# Reading a nanobody interface, swap by swap

The starting design is a 120-residue nanobody (VHH) set against a TIGR04076 family protein from Bacillota, with its three CDR loops and part of its framework lying across the target's strands and nearby loops.

Target: MADIMITAKEVKGHCAAGLKAGDKVVLRGATISLQESDAVCSFAFANLYPAVFAARLGKDLKELGLTTRTVQCIDPGPPYSEGGTVLFEVKII

Starting design: QVQLQESGGGLVQAGGSLRLSCAASGSDLRMLNTDWDRQAPGKQRELVATINSRGRTLYADSVKGRFTISRDNAKNTVYLQMNSLKPEDTAVYYCNASFEDYDGTTRDYWGQGTQVTVSS

Backbone model:
């Protein structure tokens, strides 16, 4: 399975996990590489994983309709919540 | 409106070097994350290197030890130094950068791409 870099590309509003644009989550083999990762939002990670797993198996995410290989976090942001929305890009590394 | 401009591409013989630049124009917004991607004909776009505001850099295994990403904050420019170039490095190289507005909102931008061709 491919290694993955997840990048917080955009942060709109307030992220409860404190993520900032540019923050990384790196998957190496069966692990989240703590040495190469900045922060992991547990809700966002669970939400992202179907797309991440497909990419790890070699699926081009554009073929799934994700034209920029981007998946949002679970929080819809204002006005629908008091928090914020993070857009994550999923890349094979 | 922010625009990203790649430069420094071209034709080079194997073993040679090129330095790509990605410069932001049209704004004094702060550049937070910059990726260099590449896409060869018939292949998926792939990450080459990334640098973020924390100073974290990551490289594709295929370029480790040969390519170096760096940032000049004064010029709001990110560089990709490409050494020991190989024909398989032939691709269009794209700059992708995220910027933070003063209110904490971020936006993500792509450049038009610059061709790198490495001949044997």
């Amino acid at each position: 399975m491919a290694d993955i870099m997840i990048t917080a590309k955009e942060v709109k509003g307030h992220c409860a996990a404190g993520l900032k644009a540019g923050d990384k989550v790196v998957l190496r083999g069966a692990t989240i590489s703590l040495q190469e990762s900045d922060a992991v939002c547990s809700f966002a990670f669970a939400n992202l994983y179907p797309a991440v797993f497909a990419a790890r198996l070699g699926k081009d995410l554009k073929e799934l309709g994700l034209t920029t290989r981007t998946v949002q976090c679970i929080d819809p942001g204002p006005p629908y919540s008091e928090g914020g929305t993070v857009l994550f890009e999923v890349k094979i590394i | 409106q922010v625009q990203l401009q790649e430069s420094g591409g071209g034709l080079v013989q194997a073993g040679g070097s090129l330095r790509l630049s990605c410069a932001a124009s049209g704004s004094d917004l702060r550049m937070l994350n910059t990726d260099w991607d590449r896409q060869a004909p018939g292949k998926q776009r792939e990450l080459v290197a990334t640098i973020n505001s924390r100073g974290r850099t990551l490289y594709a295994d295929s370029v480790k030890g040969r390519f170096t990403i760096s940032r000049d904050n004064a010029k709001n420019t990110v560089y990709l130094q490409m050494n020991s170039l190989k024909p398989e490095d032939t691709a269009v190289y794209y700059c992708n950068a995220s910027f933070e507005d003063y209110d904490g909102t971020t936006r993500d931008y792509w450049g038009q791409g610059t061709q790198v061709t490495v001949s044997s």

All structures and outcomes here come from computation, with no assay behind them. Numbering runs sequentially along each chain, not by an antibody scheme, and residues are the binder's unless marked as the target's.

CDR1 faces target A21, K24, K9 and K91, CDR2 covers target M5 and reaches target E36 and D38, and CDR3 lies along target K9 and E10. Each step is compared with the reference, the best design so far.

## Step 1

Q: D35 in CDR1 forms salt bridges with target K9 and K91, and T106 in CDR3 packs against target E10 and A21. What do D35P and T106K do?

A: They bring a large predicted loss, with no reliable pose. Removing an acid and adding a base probably suits this lysine-rich surface poorly, and proline may also distort the backbone.

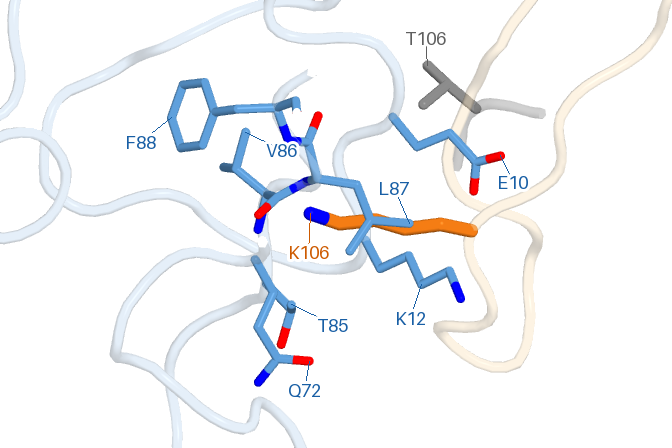
T106K on the reference pose near target E10 and K12, with the old side chain gray, the new one orange and target residues blue. Dashes in these pictures mark polar contacts in a single prediction; only those that persist from model to model count as bonds in the text.

## Step 2

Q: L32 in CDR1 touches target A21, while R56 in CDR2 pairs with target D38 and contacts target K24, Q35 and E36. How do L32V and R56K fare?

A: The prediction is about level, so neither is kept. V32 still touches target A21. K56 loses the salt bridge but holds target Q35 and E36, which may be enough at this site.

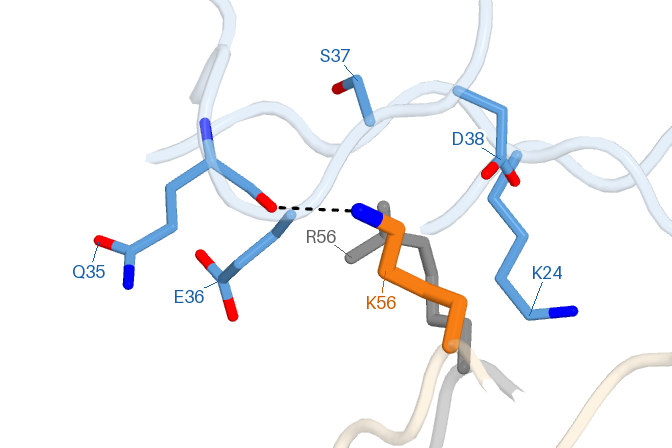
R56K beside target Q35, E36 and D38.

## Step 3

Q: N33 in CDR1 hydrogen-bonds to target K24, and R54 in CDR2 forms salt bridges with target D23 and D38. What follows from N33S and R54Y?

A: The pair comes out far behind in the prediction and finds no dependable placement. Serine may be too short for the lysine, or the tyrosine ring may fit badly.

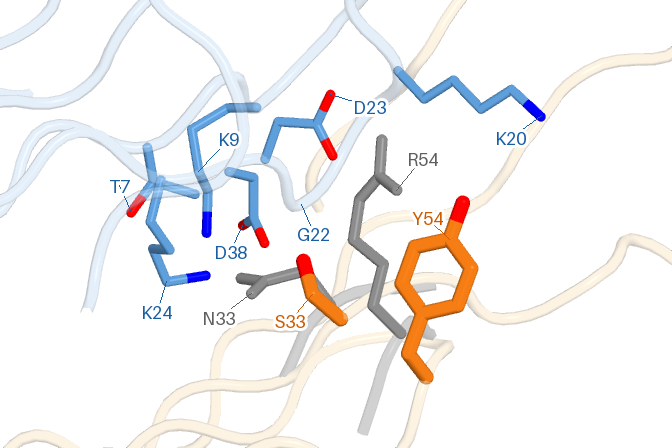
N33S and R54Y on the reference pose near target D23, K24 and D38.

## Step 4

Q: D35 pairs with target K9 and K91, and D108 in CDR3 also pairs with target K9. What about D35W and D108H?

A: This is computed to be strongly unfavorable, and the binding mode becomes uncertain. The likely cost is removing both acidic partners of target K9 while adding bulk.

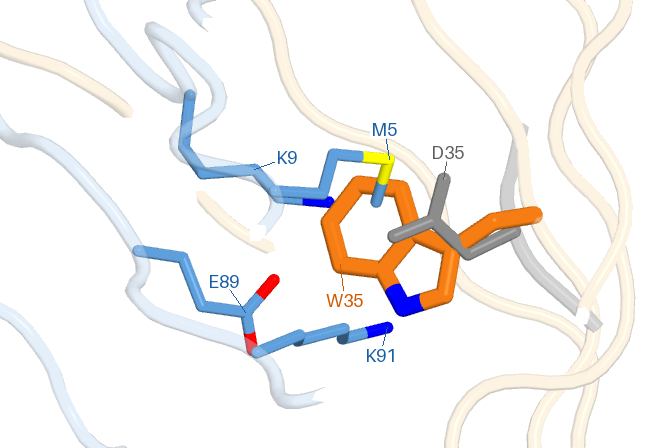
D35W on the reference pose near target K9, E89 and K91.

## Step 5

Q: L32 rests on target A21, and S98 in CDR3 hydrogen-bonds to the backbone of target K9. What is the effect of L32V and S98L?

A: A predicted gain makes this the new reference. V32 keeps its contact, L98 packs against target K9, and T106 now bonds to that lysine's backbone. Leucine plausibly suits the greasy stem of lysine. L32V also appeared in the level step 2, which points toward S98L without isolating it.

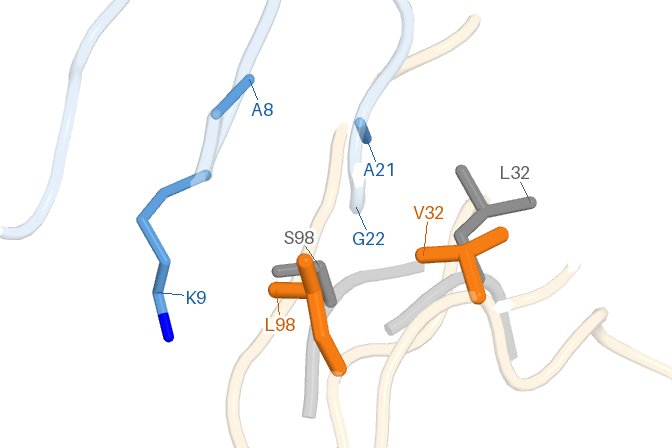
S98L and L32V near target K9 and A21.

## Step 6

Q: Y59 in CDR2 grazes target R28, and T105 in CDR3 grazes target E10. Do Y59F and T105D matter?

A: The prediction hardly moves, and the reference stands. F59 has no lasting contact, while D105 gains a salt bridge with target K12. An ion pair at the rim may add little because water competes for both charges.

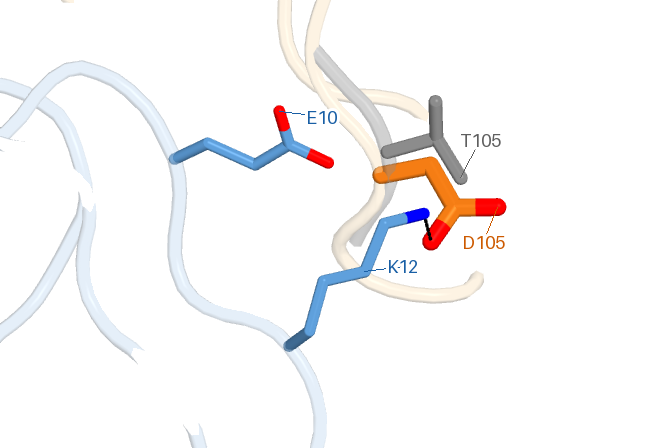
T105D beside target E10 and K12.

## Step 7

Q: In CDR2, T50 touches target M5 and hydrogen-bonds to target K24, while L58 covers target M5, V26 and E36. How do T50R and L58M compare?

A: The predicted loss is large, and no convincing complex emerges. Arginine is the likelier cause, since it brings a long, positive side chain to a spot beside a target lysine.

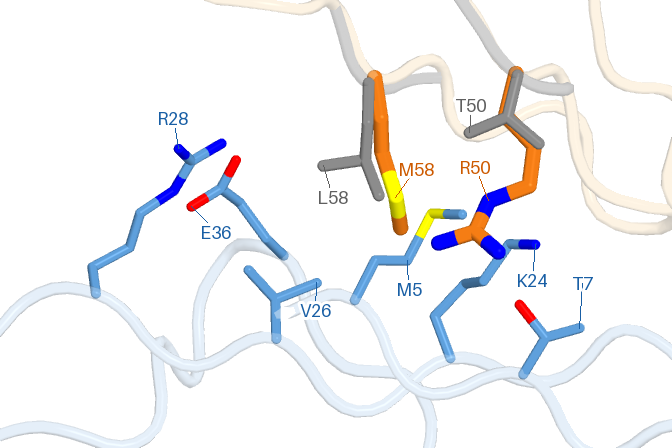
T50R and L58M on the reference pose near target M5, K24 and V26.

## Step 8

Q: V32 contacts target A21, which E100 in CDR3 only brushes. What happens with V32W and E100W?

A: The variant comes out behind in the prediction. W32 still meets target A21, and W100 finds no steady partner. The rings seem to add little useful packing, though the contacts do not explain the drop.

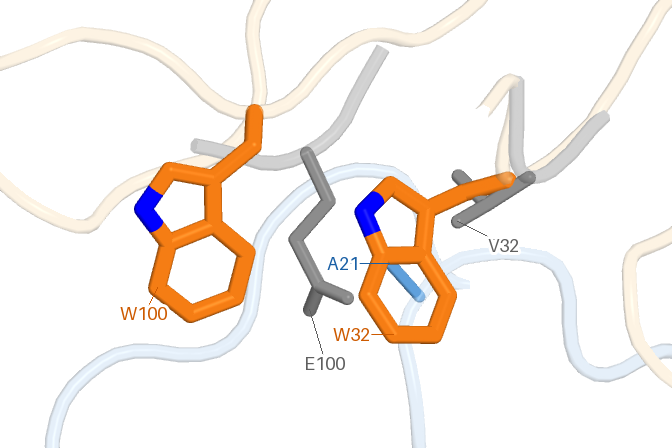
V32W and E100W near target A21.

## Step 9

Q: R56 grips the target loop from Q35 to D38, and L58 covers target M5, V26 and E36. What comes of R56K and L58I?

A: The computed result is essentially unchanged, and neither swap carries forward. K56 keeps backbone hydrogen bonds but gives up the salt bridge, while I58 adds packing on target K24. These changes may offset each other, or both may be minor.

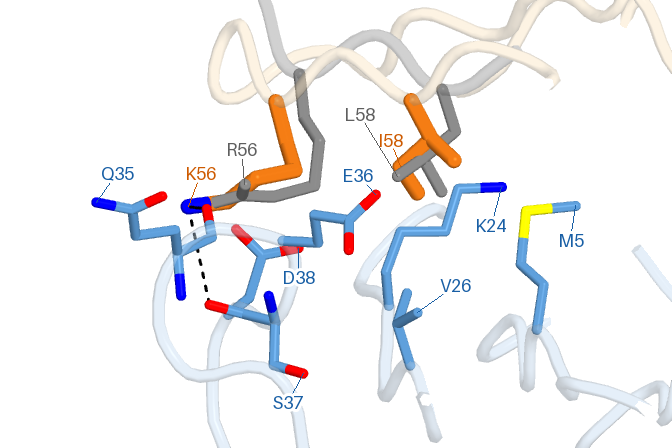
R56K and L58I near target M5, K24, E36 and D38.

## Step 10

Q: L58 lies against target M5, V26 and E36, and Y59 skims target R28. Where do L58E and Y59L lead?

A: They fall far behind in the prediction, without a trustworthy pose. Glutamate probably clashes in character with both the hydrophobic patch and the acidic target E36.

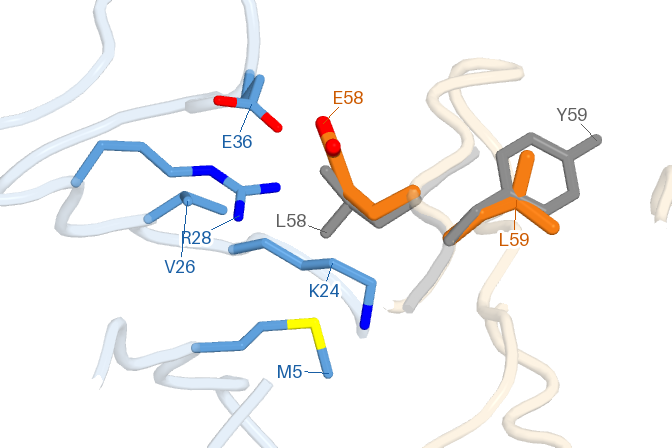
L58E and Y59L near target M5, V26, R28 and E36.

## Step 11

Q: V32 touches target A21, and D35 pairs with target K91 while sitting near target E89. How do V32F and D35S perform?

A: The result is a heavy predicted loss with no settled pose. Serine cannot replace the salt bridge, and an aromatic at 32 may add to the cost.

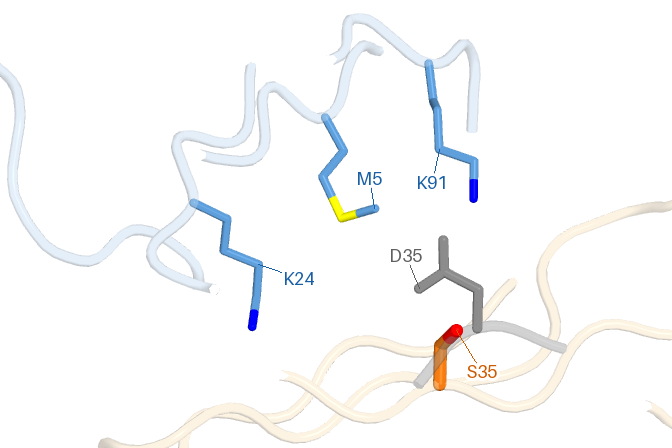
D35S near target M5, K24 and K91.

## Step 12

Q: T50 contacts target M5 and hydrogen-bonds to target K24, and L98 leans on target K9. What do T50I and L98F give?

A: They are computed to be very unfavorable, leaving the pose unresolved. Both enlarge side chains at the interface, so crowding is a plausible cause.

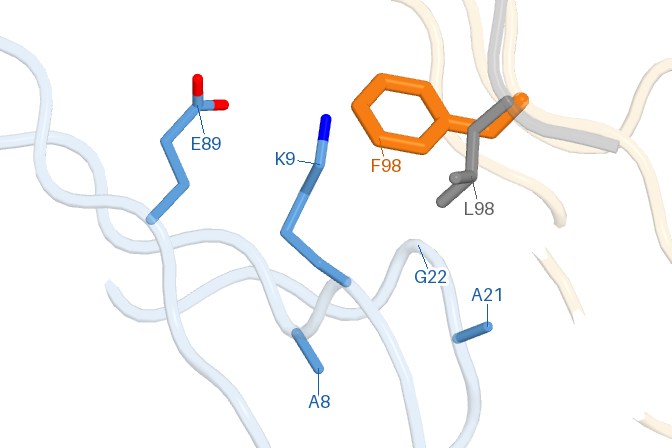
L98F on the reference pose near target K9, A21 and E89.

## Step 13

Q: D35 is paired with target K91, and L98 packs against target K9. What results from D35G and L98I?

A: There is a predicted loss. Neither new residue keeps a stable target contact, and T50 and R56 let go of target K24. Small contacts gained elsewhere apparently cannot replace the ion pair and the leucine's packing.

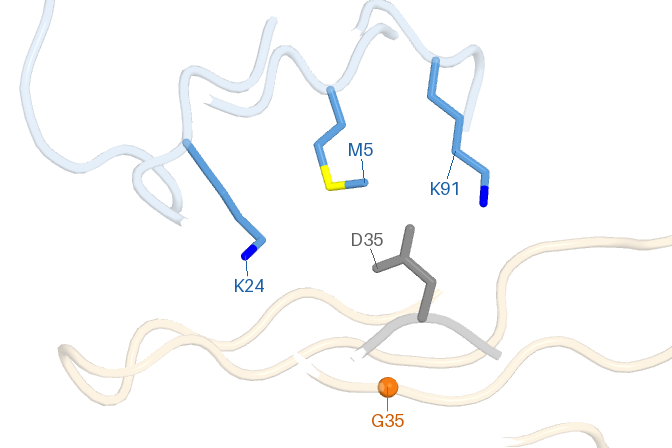
D35G near target M5, K24 and K91.

## Step 14

Q: L98 sits on target K9, and E100 is just within reach of target A21. What about L98Y and E100V?

A: This pair comes out behind in the prediction. Y98 keeps the packing and adds a hydrogen bond to target E89, while V100 makes no regular contact. The contacts leave the decline unexplained.

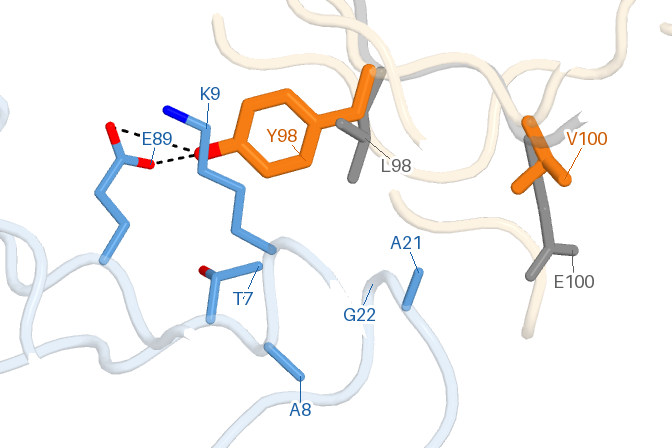
L98Y and E100V near target K9, A21 and E89.

## Step 15

Q: N33 hydrogen-bonds to target K24, and R54 contacts target D38 and pairs with target D23. How do N33D and R54M fare?

A: They are computed to be favorable, and both enter the reference. D33 forms a salt bridge with target K24, M54 has no persistent contact, and framework Q44 gains contacts with target G58 and D60. The new ion pair is the likeliest benefit, and R54's salt bridge appears dispensable.

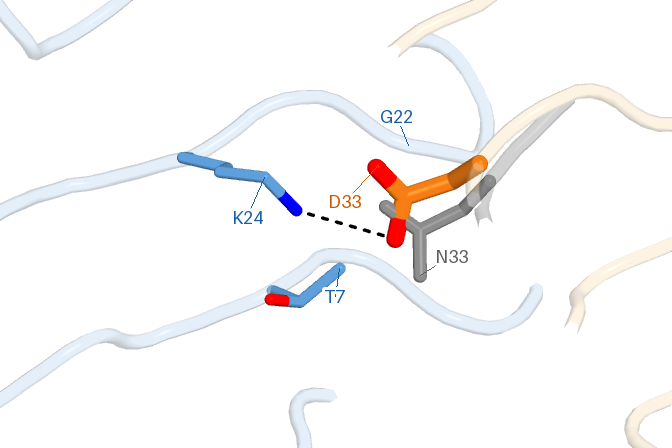
N33D beside target T7, G22 and K24.

## Step 16

Q: T50 packs on target M5 and K24, and L58 on target V26 and E36. What do T50S and L58I do?

A: The variant comes out ahead in the prediction and becomes the reference. S50 touches only target M5, I58 spans target M5, K24, V26 and E36, and D35 gains a salt bridge with target K24. The smaller serine may make room for this arrangement, since L58I gave no gain alongside R56K in step 9.

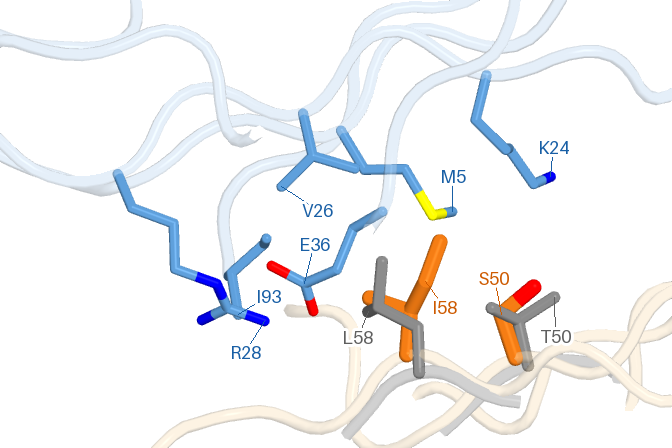
L58I and T50S near target M5, K24, V26 and E36.

## Step 17

Q: D33 pairs with target K24, and L98 packs against target K9 and A21. What follows from D33R and L98K?

A: A steep predicted loss follows, with no credible pose. Each swap puts a positive charge beside a target lysine, so repulsion is the probable reason.

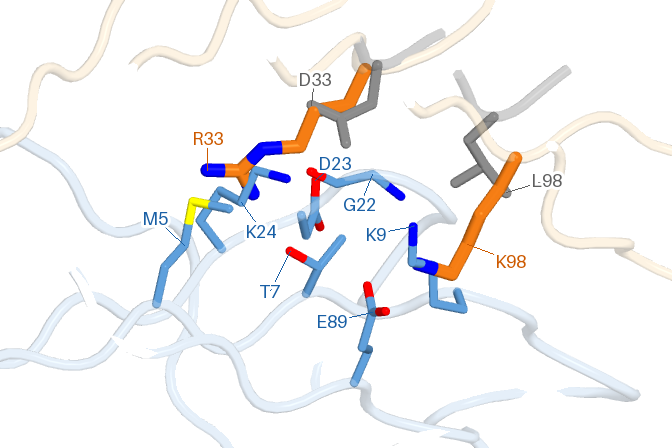
L98K and D33R on the reference pose near target K9 and K24.

## Step 18

Q: D33 forms a salt bridge with target K24, while T106 bonds to the backbone of target K9 and touches target A21. How do D33N and T106Y compare?

A: They land far behind in the prediction. N33 keeps only a hydrogen bond to target K24, and Y106 retains target A21 but loses the backbone bond. This fits a role for the charge at 33, although the tyrosine may share the blame.

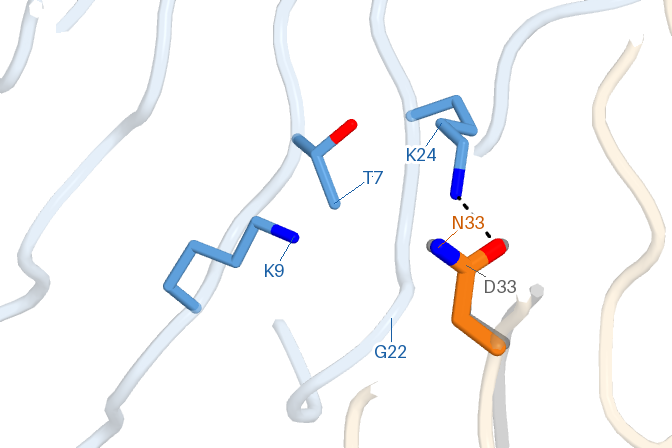
D33N beside target K9, G22 and K24.

## Step 19

Q: N96 in CDR3 hydrogen-bonds to target K9 and K91, and T106 contacts target K9 and A21. What is the effect of N96S and T106A?

A: The pair is computed to be unfavorable. Both new residues merely graze the target, and framework W110 loses its packing on target K91. Serine is probably too short, and alanine lacks threonine's hydroxyl.

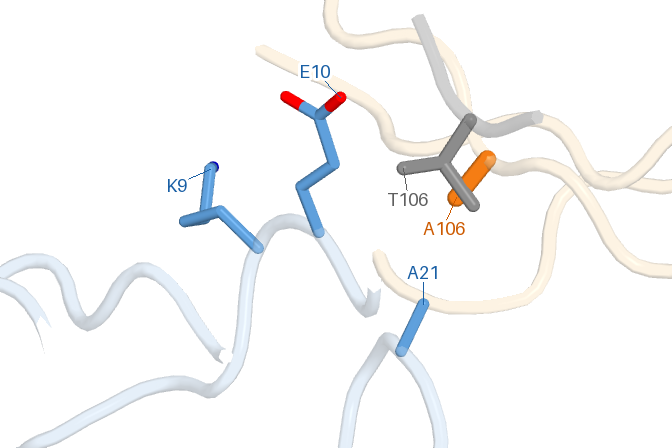
T106A near target K9, E10 and A21.

## What the predictions favor

The best design is the one from step 16, carrying L32V, N33D, T50S, R54M, L58I and S98L. It comes out far ahead of the start in the prediction, with a confidently modelled interface.

Final design: QVQLQESGGGLVQAGGSLRLSCAASGSDLRMVDTDWDRQAPGKQRELVASINSMGRTIYADSVKGRFTISRDNAKNTVYLQMNSLKPEDTAVYYCNALFEDYDGTTRDYWGQGTQVTVSS

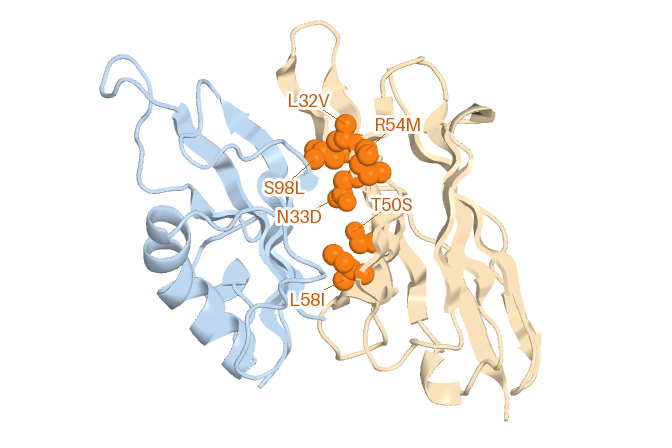
The final complex, with the target pale blue, the binder pale orange and side chains changed from the start as orange spheres.

Because swaps came in pairs, preferences at single positions are inferences. The predictions chiefly favor acidic and polar partners for target K9, K24 and K91: aspartates at 33, 35, 37 and 108, with asparagine at 96 and threonine at 106 supplying hydrogen bonds.

They also favor moderate hydrophobic packing: leucine at 98 against target K9, and isoleucine at 58 with a small serine at 50 over target M5 and V26. Framework L47 and W110 add further packing, and R56 holds the acidic loop at target E36 and D38, where lysine also seems tolerated.

The predictions argue against positive charges facing the target lysines, removal of D35, an acid at 58, larger residues at 50, and aromatic rings at 32, 98 or 106.